The target is a DUF6968 domain-containing protein from Nocardia.

Target sequence: MVPTACSLALADLHASRHRVAGMTTWELGEPVATRELRKGENSVTVVFGKPQQAEGGGYYCPVRVDGIEADPTTRAIFGMDSVQALIEAMSFAGRVLEATGEYTFEGGPDLGFPRG

Starting nanobody (VHH), numbered sequentially along the chain: EVQLLESGGGEVQPGGSLRLSCAASGFTVSDSYLSWYRQAPGKQREWVSTISFIGSTFYAESVKGRFTISRDNAKNTLYLQMSSLRAEDTAVYYCAKISYDGPPFDVDEADYWGQGTLVTVKP

Folding the sequences together gives this model.
């Protein structure tokens, strides 16, 4: 049995489906909040986009970190409503960045994001 | 290598309780979104519950107030405490590791699955 050409990623309803999720790009959209950080002498900006309703339910909050990579990736952080998505996104940024030990906010290692 | 191994399924009477476990290896449970899904005979797999990496919990409406998702970071293990069980809860239950890039309610967002554990609630 040969799957149809447009359903190669969906070859079997009972098997693990291979999504092209790694090829999905998220748009930041309208920025609603930013935080300026330092990585040594470099300025780094954490940008949060307006939370949006997701297809299939729930909300996502886009988040991007500028000033490290030339082509930064926007991530989508999910919650049950727009407020929760925003809180999750801020907590995600805090956890990921503080774990490196490389960033400061107003001279200190506490980056000021919610910890949950 | 990422592995997920469910356990704790069995037969229970209506109104009974069970706790499912999902032992994880190859990744740290606190660094991922983790979910429980279930598949009743002849039905599509459906989302049950998710715990985020910061510990926020989400539940399908059909199980809200009856099921509690949790994790033990020291044991690298995910749990599903089920109470007030009903016949319609009979299913194979799977734990799954979820991509950040999609809503946790969609089975297509799971990167890795366990083998499943059967829960039977007697009529």
């Amino acid at each position: 049995m040969v799957p149809t050409a447009c359903s190669l990623a969906l070859a079997d309803l009972h098997a693990s489906r291979h999504r092209v999720a790694g090829m999905t790009t998220w748009e930041l959209g309208e920025p609603v909040a930013t935080r300026e950080l330092r990585k040594g002498e470099n300025s780094v900006t954490v940008v949060f986009g307006k939370p949006q309703q997701a297809e299939g339910g729930g909300y996502y909050c886009p988040v991007r970190v500028d000033g490290i990579e030339a082509d930064p990736t926007t991530r989508a952080i999910f919650g049950m409503d727009s407020v929760q998505a925003l809180i999750e996104a801020m907590s995600f940024a805090g956890r990921v960045l503080e774990a490196t030990g490389e960033y400061t906010f107003e001279g200190g290692p506490d980056l000021g994001f919610p910890r949950g | 290598e990422v592995q997920l191994l469910e356990s704790g399924g069995g037969e229970v009477q209506p109104g009974g309780s069970l706790r499912l476990s999902c032992a994880a290896s190859g990744f740290t449970v606190s660094d991922s979104y983790l979910s429980w899904y279930r598949q009743a005979p002849g039905k599509q797999r459906e989302w049950v519950s998710t715990i985020s990496f910061i510990g926020s919990t989400f539940y399908a409406e059909s199980v809200k107030g009856r099921f509690t998702i949790s994790r033990d970071n020291a044991k690298n293990t995910l749990y599903l405490q089920m109470s007030s069980l009903r016949a319609e809860d009979t299913a194979v239950y799977y734990c799954a590791k979820i991509s950040y890039d999609g809503p946790p309610f969609d089975v297509d967002e799971a990167d890795y699955w366990g083998q499943g554990t059967l829960v039977t609630v007697k009529p």

All structures and binding effects described here are predicted by computation, and none has been measured.

## Trial 1: Tyr100→Met

Changing Tyr100→Met in the binder's CDR3 loop leaves predicted affinity about the same. The starting design cannot be placed reliably on the target, so there are no earlier contacts to compare. Methionine rests against Phe92 in a target helix, a reasonable pairing of nonpolar side chains, but a plausible contact does not guarantee a gain. The starting sequence remains the working design.

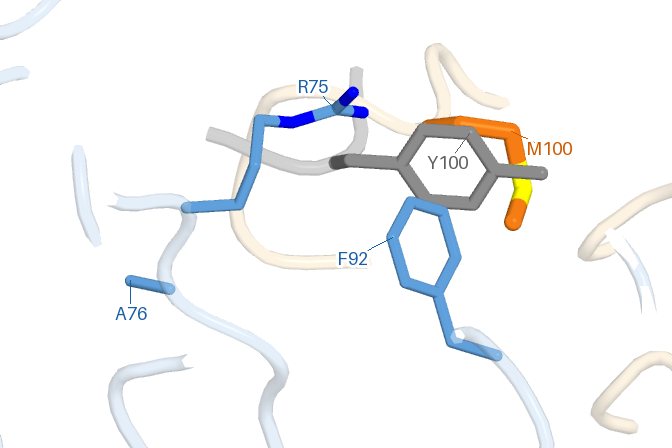
Tyr100→Met with target Arg75, Ala76 and Phe92; in close-ups the old side chain is gray, the new one orange and target residues blue. Only one of the repeated predictions is pictured each time, with dashes for its possible hydrogen bonds; the discussion ignores those that don't recur across predictions.

## Trial 2: Pro103→Asn

Pro103→Asn, also in CDR3, is expected to enhance affinity greatly. The binder now takes up a well-defined position, with Asn103 hydrogen bonding to the backbone of target Gly57 and lying against target Phe78. Glycine leaves its backbone accessible, and asparagine has an amide that can pair with it, whereas proline's side chain cannot. That bond, perhaps with the release of proline's constraint on the loop, probably anchors CDR3. The change enters the working design.

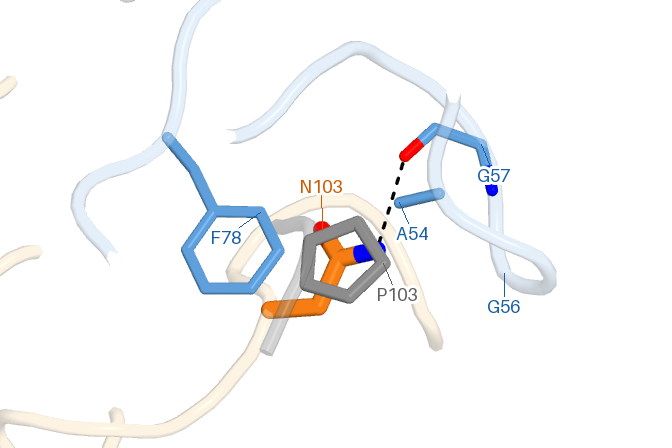
Pro103→Asn with target Gly56, Gly57 and Phe78, the old binder superimposed on the new pose.

## Trial 3: Asp111→Gln

With Asp111→Gln in CDR3, predicted binding is essentially unchanged. Aspartate forms a salt bridge with target Arg19, while the neutral glutamine finds no lasting partner. The binder repositions, bringing its Phe58 to target Gly79, its Asp101 to target Thr24 and its Glu109 into a salt bridge with target Arg17. Either these contacts compensate or the original bridge contributes little. The working design keeps Asp111.

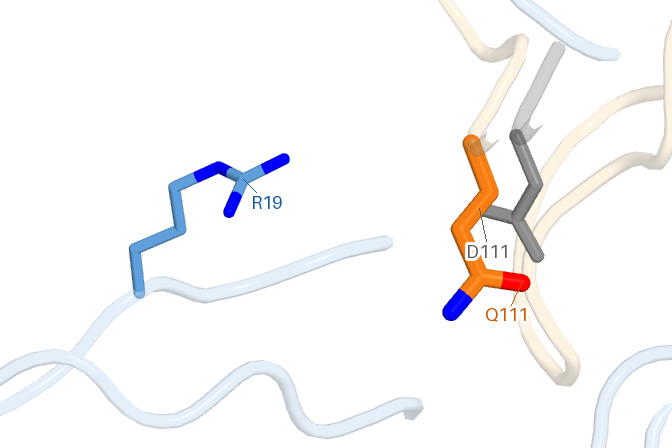
Asp111→Gln, shown with target Arg19.

## Trial 4: Tyr100→Ile

Predicted affinity increases with Tyr100→Ile in CDR3. In the working design, tyrosine lies against the charged target residues Asp12 and Arg75; isoleucine instead meets target Phe92. The binder also moves, letting its Asp101 contact target Arg75 and hydrogen bond to the backbone of target Ala76.

A compact hydrophobic side chain appears to suit Phe92 and help seat the loop. Methionine reaches the same ring without benefit in trial 1, but that design lacks Asn103, so the comparison is not direct. Ile100 is carried forward.

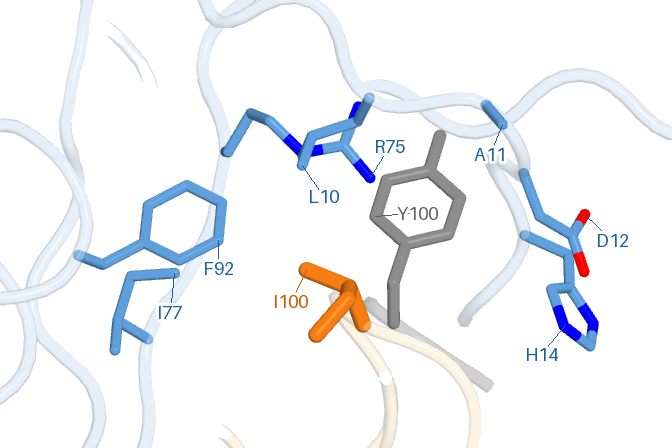
Tyr100→Ile among target Asp12, Arg75, Ile77 and Phe92.

## Trial 5: Phe58→Trp

The CDR2 change Phe58→Trp is computed to be favorable. Phenylalanine covers target Gly79, Met80, Gln84 and Glu88. Tryptophan covers the same patch and adds a hydrogen bond to Gln84, while binder Tyr33 comes into contact with target Phe78. The likely advantage is that the indole ring preserves a broad aromatic face and supplies an NH donor, fitting a surface that is partly nonpolar and partly polar. Trp58 joins the working design.

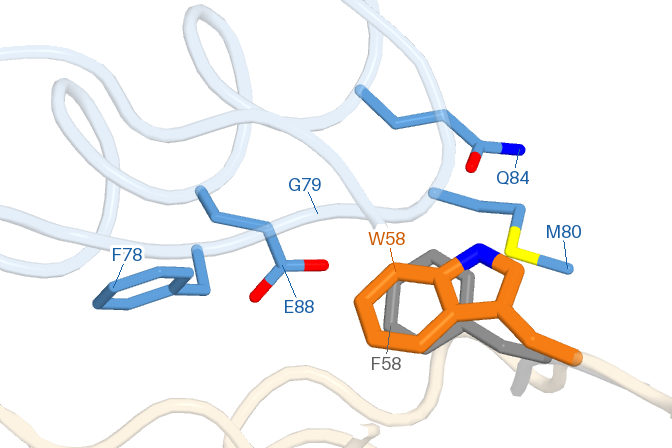
Phe58→Trp with target Gly79, Met80, Gln84 and Glu88.

## Trial 6: Tyr33→Phe, Asp101→Ser and Gly102→Ser

When Tyr33→Phe in CDR1 is combined with Asp101→Ser and Gly102→Ser in CDR3, predicted binding is stronger. Tyr33 touches target Phe78 and hydrogen bonds to its backbone; Phe33, lacking the hydroxyl, sits against target Ile77 instead. Binder Phe53 loses its own contact with Ile77.

At position 101, serine gives up aspartate's packing and salt bridge with target Arg75 but keeps a side-chain hydrogen bond to the backbone of target Ala76. Its main chain also bonds to target Trp26 and to the Ala76 backbone. Position 102 only grazes target Phe78, before and after. Closer backbone pairing may explain the gain, but no single change can be credited because they arrive together. All three are kept.

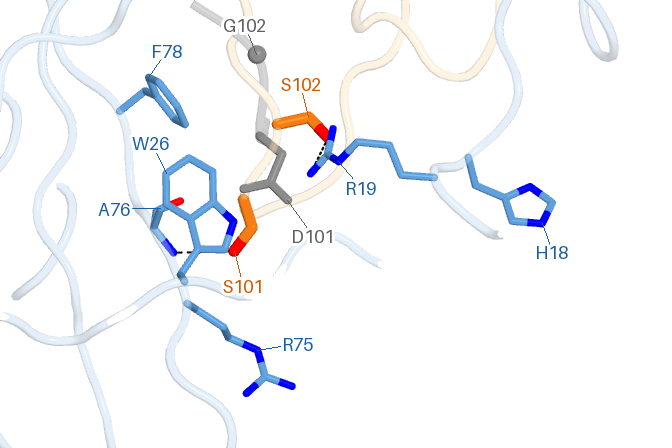
Asp101→Ser and Gly102→Ser with target Trp26, Arg75, Ala76 and Phe78.

## Trial 7: Ser52→Thr

Ser52→Thr in CDR2 is expected to reduce affinity. Both side chains hydrogen bond to Glu88 in a target helix. Threonine also presses against that glutamate, and binder Ile100 gains a contact with target Arg75. The contacts do not explain the loss, although the extra methyl group might crowd a site that serine fits comfortably. Ser52 stays.

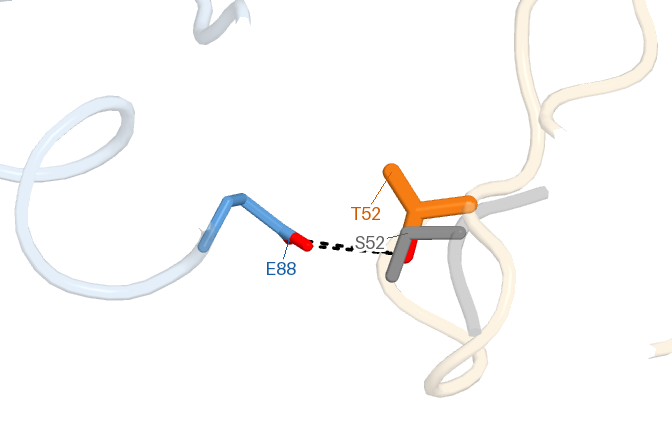
Ser52→Thr beside target Glu88.

## Trial 8: Asn103→Tyr

After Asn103→Tyr in CDR3, predicted affinity decreases sharply. Asparagine bonds to the backbone of target Gly57 and touches target Phe78, but with tyrosine the binder has no dependable placement. An aromatic ring might seem a good partner for Phe78, yet tyrosine is probably too long and bulky to put its polar group where the short amide sits. The working design retains Asn103.

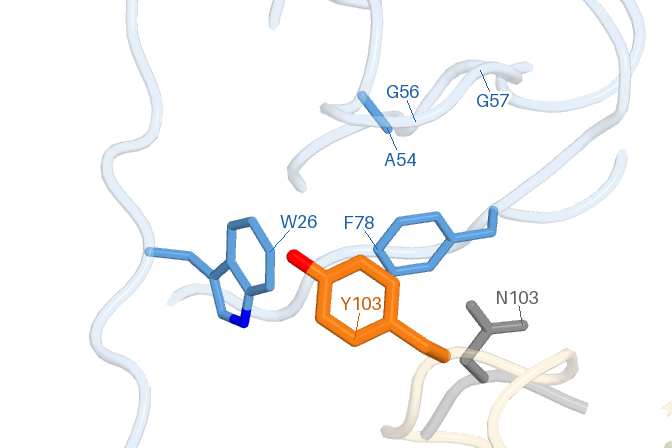
Asn103→Tyr with target Trp26, Gly57 and Phe78.

## Trial 9: Ile54→Gln

Ile54→Gln in CDR2 is predicted to be harmless, though no improvement. Isoleucine contacts target Glu88, Ser91 and Gly116. Glutamine stays against Glu88 and Gly116, loses Ser91 and adds a hydrogen bond to Glu88; elsewhere, binder Trp113 reaches target His18. Trading some packing for a polar bond seems to come out even on this fairly polar surface. Ile54 remains in place.

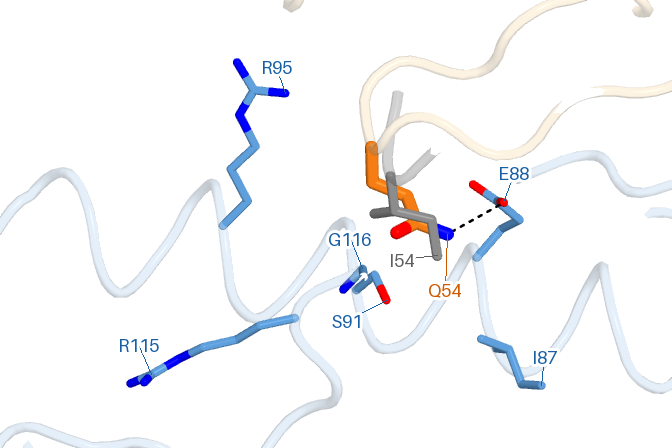
Ile54→Gln with target Glu88, Ser91 and Gly116.

## Trial 10: Phe105→Tyr

The change Phe105→Tyr in CDR3 is computed to be unfavorable. Phenylalanine spreads across target Gly57, Gly58, Gly79 and Met80, whereas tyrosine holds only Gly57 and Gly58. Binder Trp47, Ile54 and Trp58 also lose their contacts with target Met80, Ser91 and Glu88, respectively. In return, binder Phe33 touches target Glu88, and binder Ser56 touches and hydrogen bonds to target Gln84.

A glycine-rich surface lets a ring lie close to the backbone, and the added hydroxyl may spoil that fit enough to disturb other contacts. Phe105 is retained.

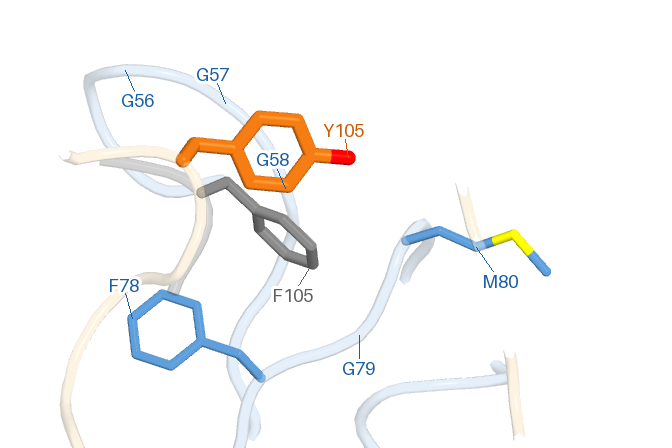
Phe105→Tyr with target Gly57, Gly58, Gly79 and Met80.

## Trial 11: Ile100→Val

Predicted affinity holds about level with Ile100→Val in CDR3. Valine preserves isoleucine's contact with target Phe92 and also touches target Arg75. The binder resettles, with its Phe53 against target Arg95. Both isoleucine and valine are branched and hydrophobic, which suggests that this character matters more here than isoleucine's extra carbon. The working design continues with Ile100.

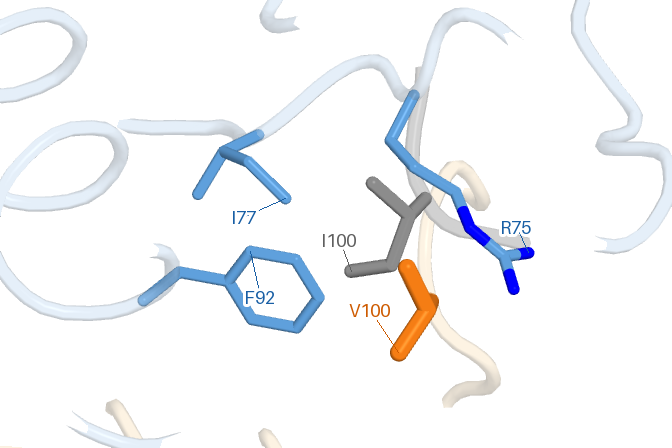
Ile100→Val with target Arg75, Ile77 and Phe92.

## Trial 12: Asn103→Pro

Asn103→Pro restores the starting residue in CDR3, and predicted binding is far weaker. The model no longer locates the binder with confidence once asparagine's bond to the target Gly57 backbone and its contact with target Phe78 are removed. A reversion shows whether an early gain still matters after other changes, and here the later ones evidently cannot stand in for it. Asn103 stays.

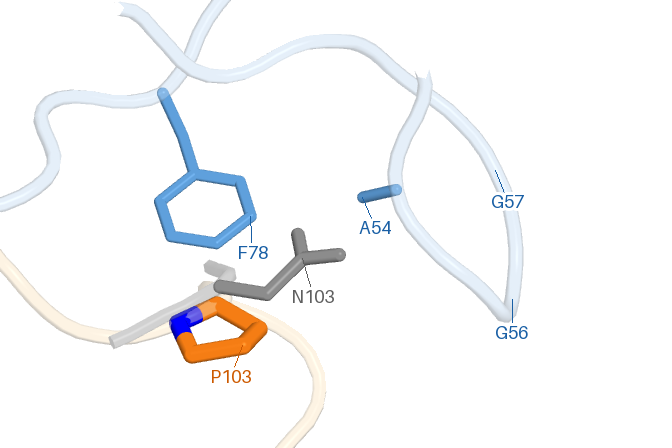
Asn103→Pro with target Ala54, Gly56, Gly57 and Phe78.

## Trial 13: Phe33→Trp

In CDR1, Phe33→Trp is computed to be roughly neutral. Phenylalanine rests on target Ile77, while the larger ring reaches target Phe92 as the binder adjusts its position. Binder Ile100 picks up target Arg75 and Ile77, binder Phe53 meets target Arg95, and binder Ile54 leaves target Gly116. The hydrophobic patch formed by Ile77 and Phe92 is covered either way, which may be why the outcome is similar. Phe33 is kept.

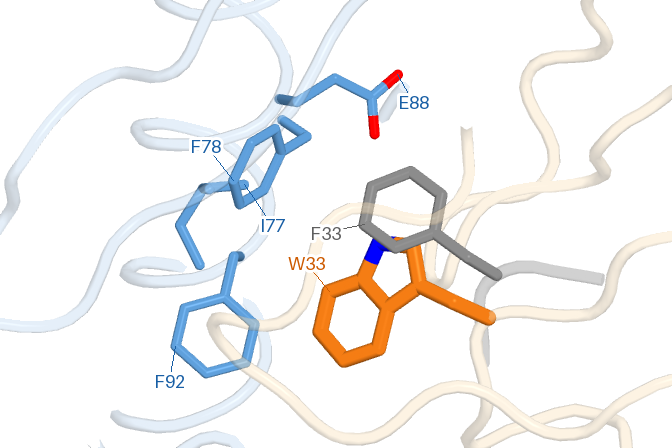
Phe33→Trp with target Ile77, Phe78, Glu88 and Phe92.

## Trial 14: Ser101→Trp

Ser101→Trp in CDR3 is predicted to be harmful. Serine's hydrogen bonds with target Trp26 and Ala76 disappear as the binder is displaced, and tryptophan lies against target Ala9, Asp12, Arg75, Ile77 and Phe92. This broad contact apparently does not repay the loss of well-aligned bonds. Note that even the main-chain bonds go: a side chain can influence whether its own backbone reaches the target. The working design keeps Ser101.

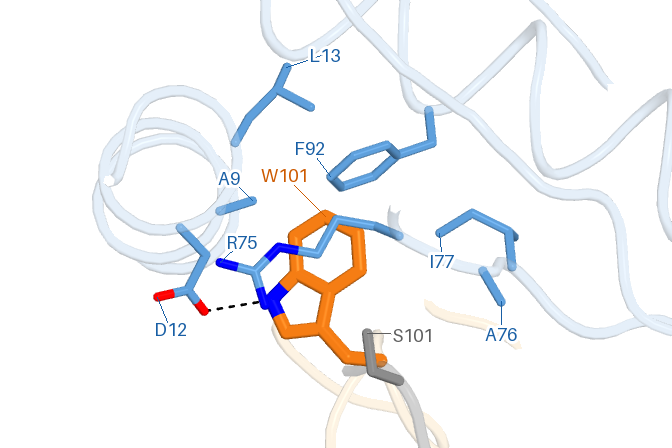
Ser101→Trp with target Ala9, Asp12, Arg75, Ile77 and Phe92, the old binder superimposed on the new pose.

## Trial 15: Ser101→Ile

With Ser101→Ile, predicted affinity decreases. Isoleucine touches target Arg75 and Phe92, but the binder again moves and position 101 loses its hydrogen bonds to target Trp26 and Ala76. Since two quite different hydrophobic residues do the same thing, the position probably favors a small polar side chain that lets CDR3 approach the target strand. The change is not adopted.

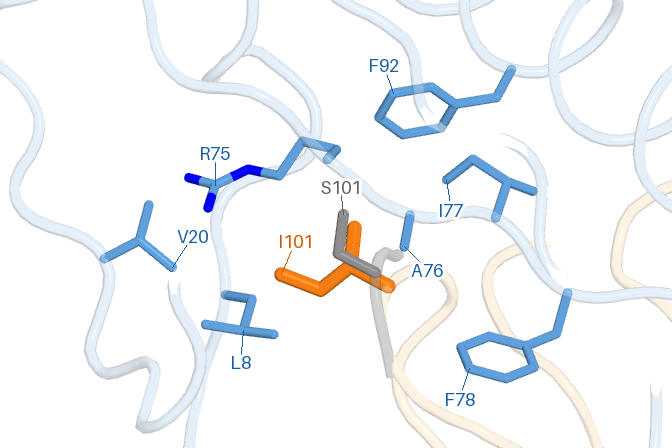
Ser101→Ile with target Arg75, Ala76, Ile77 and Phe92.

## Trial 16: Trp58→Met, Pro104→Tyr and Asp106→Tyr

Together, Trp58→Met in CDR2 and Pro104→Tyr and Asp106→Tyr in CDR3 are expected to reduce affinity greatly. In the working design, Trp58 spans target Gly79, Met80, Gln84 and Glu88 and hydrogen bonds to Gln84, Pro104 leans on target Phe78, and Asp106 touches target Gly56. The variant yields no trustworthy arrangement from which to read new contacts. Losing the indole, loosening the loop or adding bulky rings could each contribute, and this trial cannot separate them. None is carried forward.

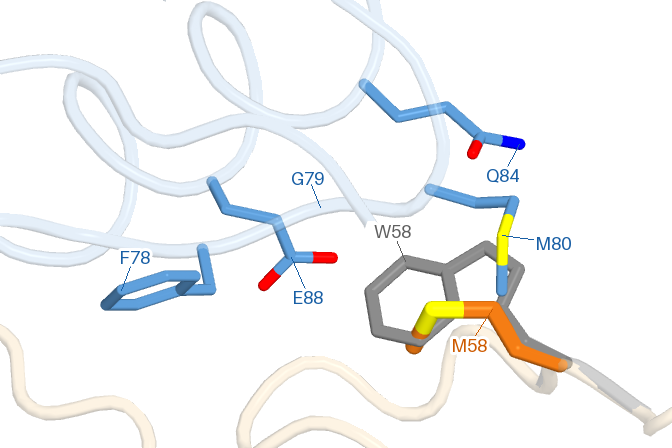
Trp58→Met with target Gly79, Met80, Gln84 and Glu88, the variant superimposed on the earlier design's pose.

## Trial 17: Ser56→Lys

Ser56→Lys in CDR2 makes little difference to predicted binding. Serine hydrogen bonds to target Glu88; lysine, despite its positive charge, forms no salt bridge there and lies along target Gln84. Binder Trp58 loses touch with Glu88 as binder Phe33 gains it, and binder Phe53 and Ile100 meet target Arg95 and Arg75, respectively. The serine's bond therefore looks replaceable, but with no advantage to lysine, Ser56 remains.

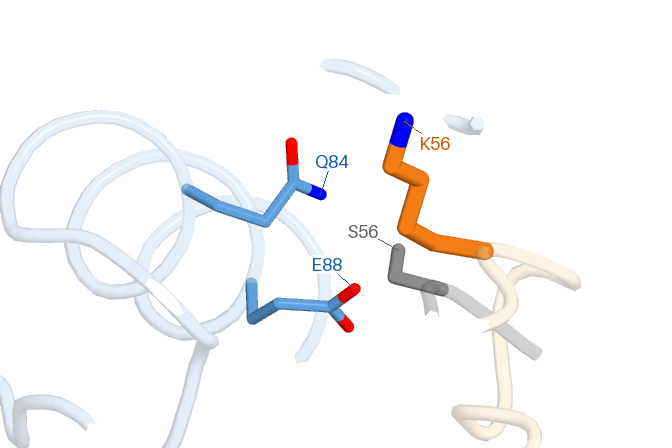
Ser56→Lys with target Gln84 and Glu88.

## Trial 18: Phe33→Arg

For Phe33→Arg in CDR1, predicted binding is weaker. Phenylalanine's contact with target Ile77 is lost, and arginine merely brushes target Phe78. The binder sits differently, with its Phe53 against target Arg95. Tyrosine, phenylalanine and tryptophan all find hydrophobic partners from position 33, so a flexible, charged side chain is likely a poor match for these surroundings. Phe33 stays.

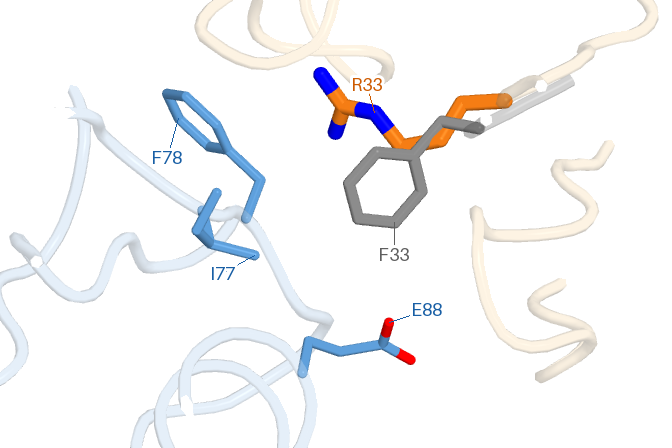
Phe33→Arg with target Ile77, Phe78 and Glu88.

## The final design

The best design overall is the one reached in trial 6, with far stronger predicted binding than the start and a confidently modelled interface. It carries Tyr33→Phe, Phe58→Trp, Tyr100→Ile, Asp101→Ser, Gly102→Ser and Pro103→Asn.

Final sequence: EVQLLESGGGEVQPGGSLRLSCAASGFTVSDSFLSWYRQAPGKQREWVSTISFIGSTWYAESVKGRFTISRDNAKNTLYLQMSSLRAEDTAVYYCAKISISSNPFDVDEADYWGQGTLVTVKP

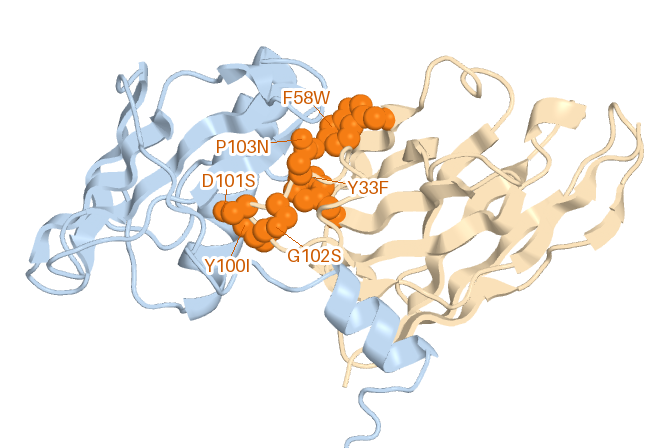
The whole final complex, with the target pale blue, the binder pale orange and side chains that differ from the start as orange spheres.

## What this target wants from a binder

Above all, the predictions favor a CDR3 that hydrogen bonds to the backbone of the target's strands through short polar residues: Asn103 to target Gly57, and Ser101 to target Ala76. Around these they favor close nonpolar packing, with isoleucine or valine at binder position 100 against target Phe92, and phenylalanine at 105 across the target's glycines and Met80. Binder Pro104 and Asp106 contact target Phe78 and Gly56, although neither is tested alone.

Outside CDR3, the predictions favor phenylalanine or tryptophan at binder position 33 for the patch at target Ile77 and Phe92, tryptophan at 58 by target Met80 and Gln84, and serine at 52 for target Glu88. Binder positions 54 and 56 are more permissive, accepting glutamine and lysine, respectively. Other modelled contacts involve binder residues that are never varied: framework Trp47 meets target Met80, Phe53 lies on target Ser91 and Phe92, and target Arg95 forms a salt bridge with binder Asp31 and hydrogen bonds to the binder backbone at Ser30 and Phe53.

In the binder, the predictions argue against proline or tyrosine at 103, bulky hydrophobic residues at 101, arginine at 33, and even the small additions of a methyl at 52 or a hydroxyl at 105. They favor preserving the close fit to the target's backbone over simply adding contacts.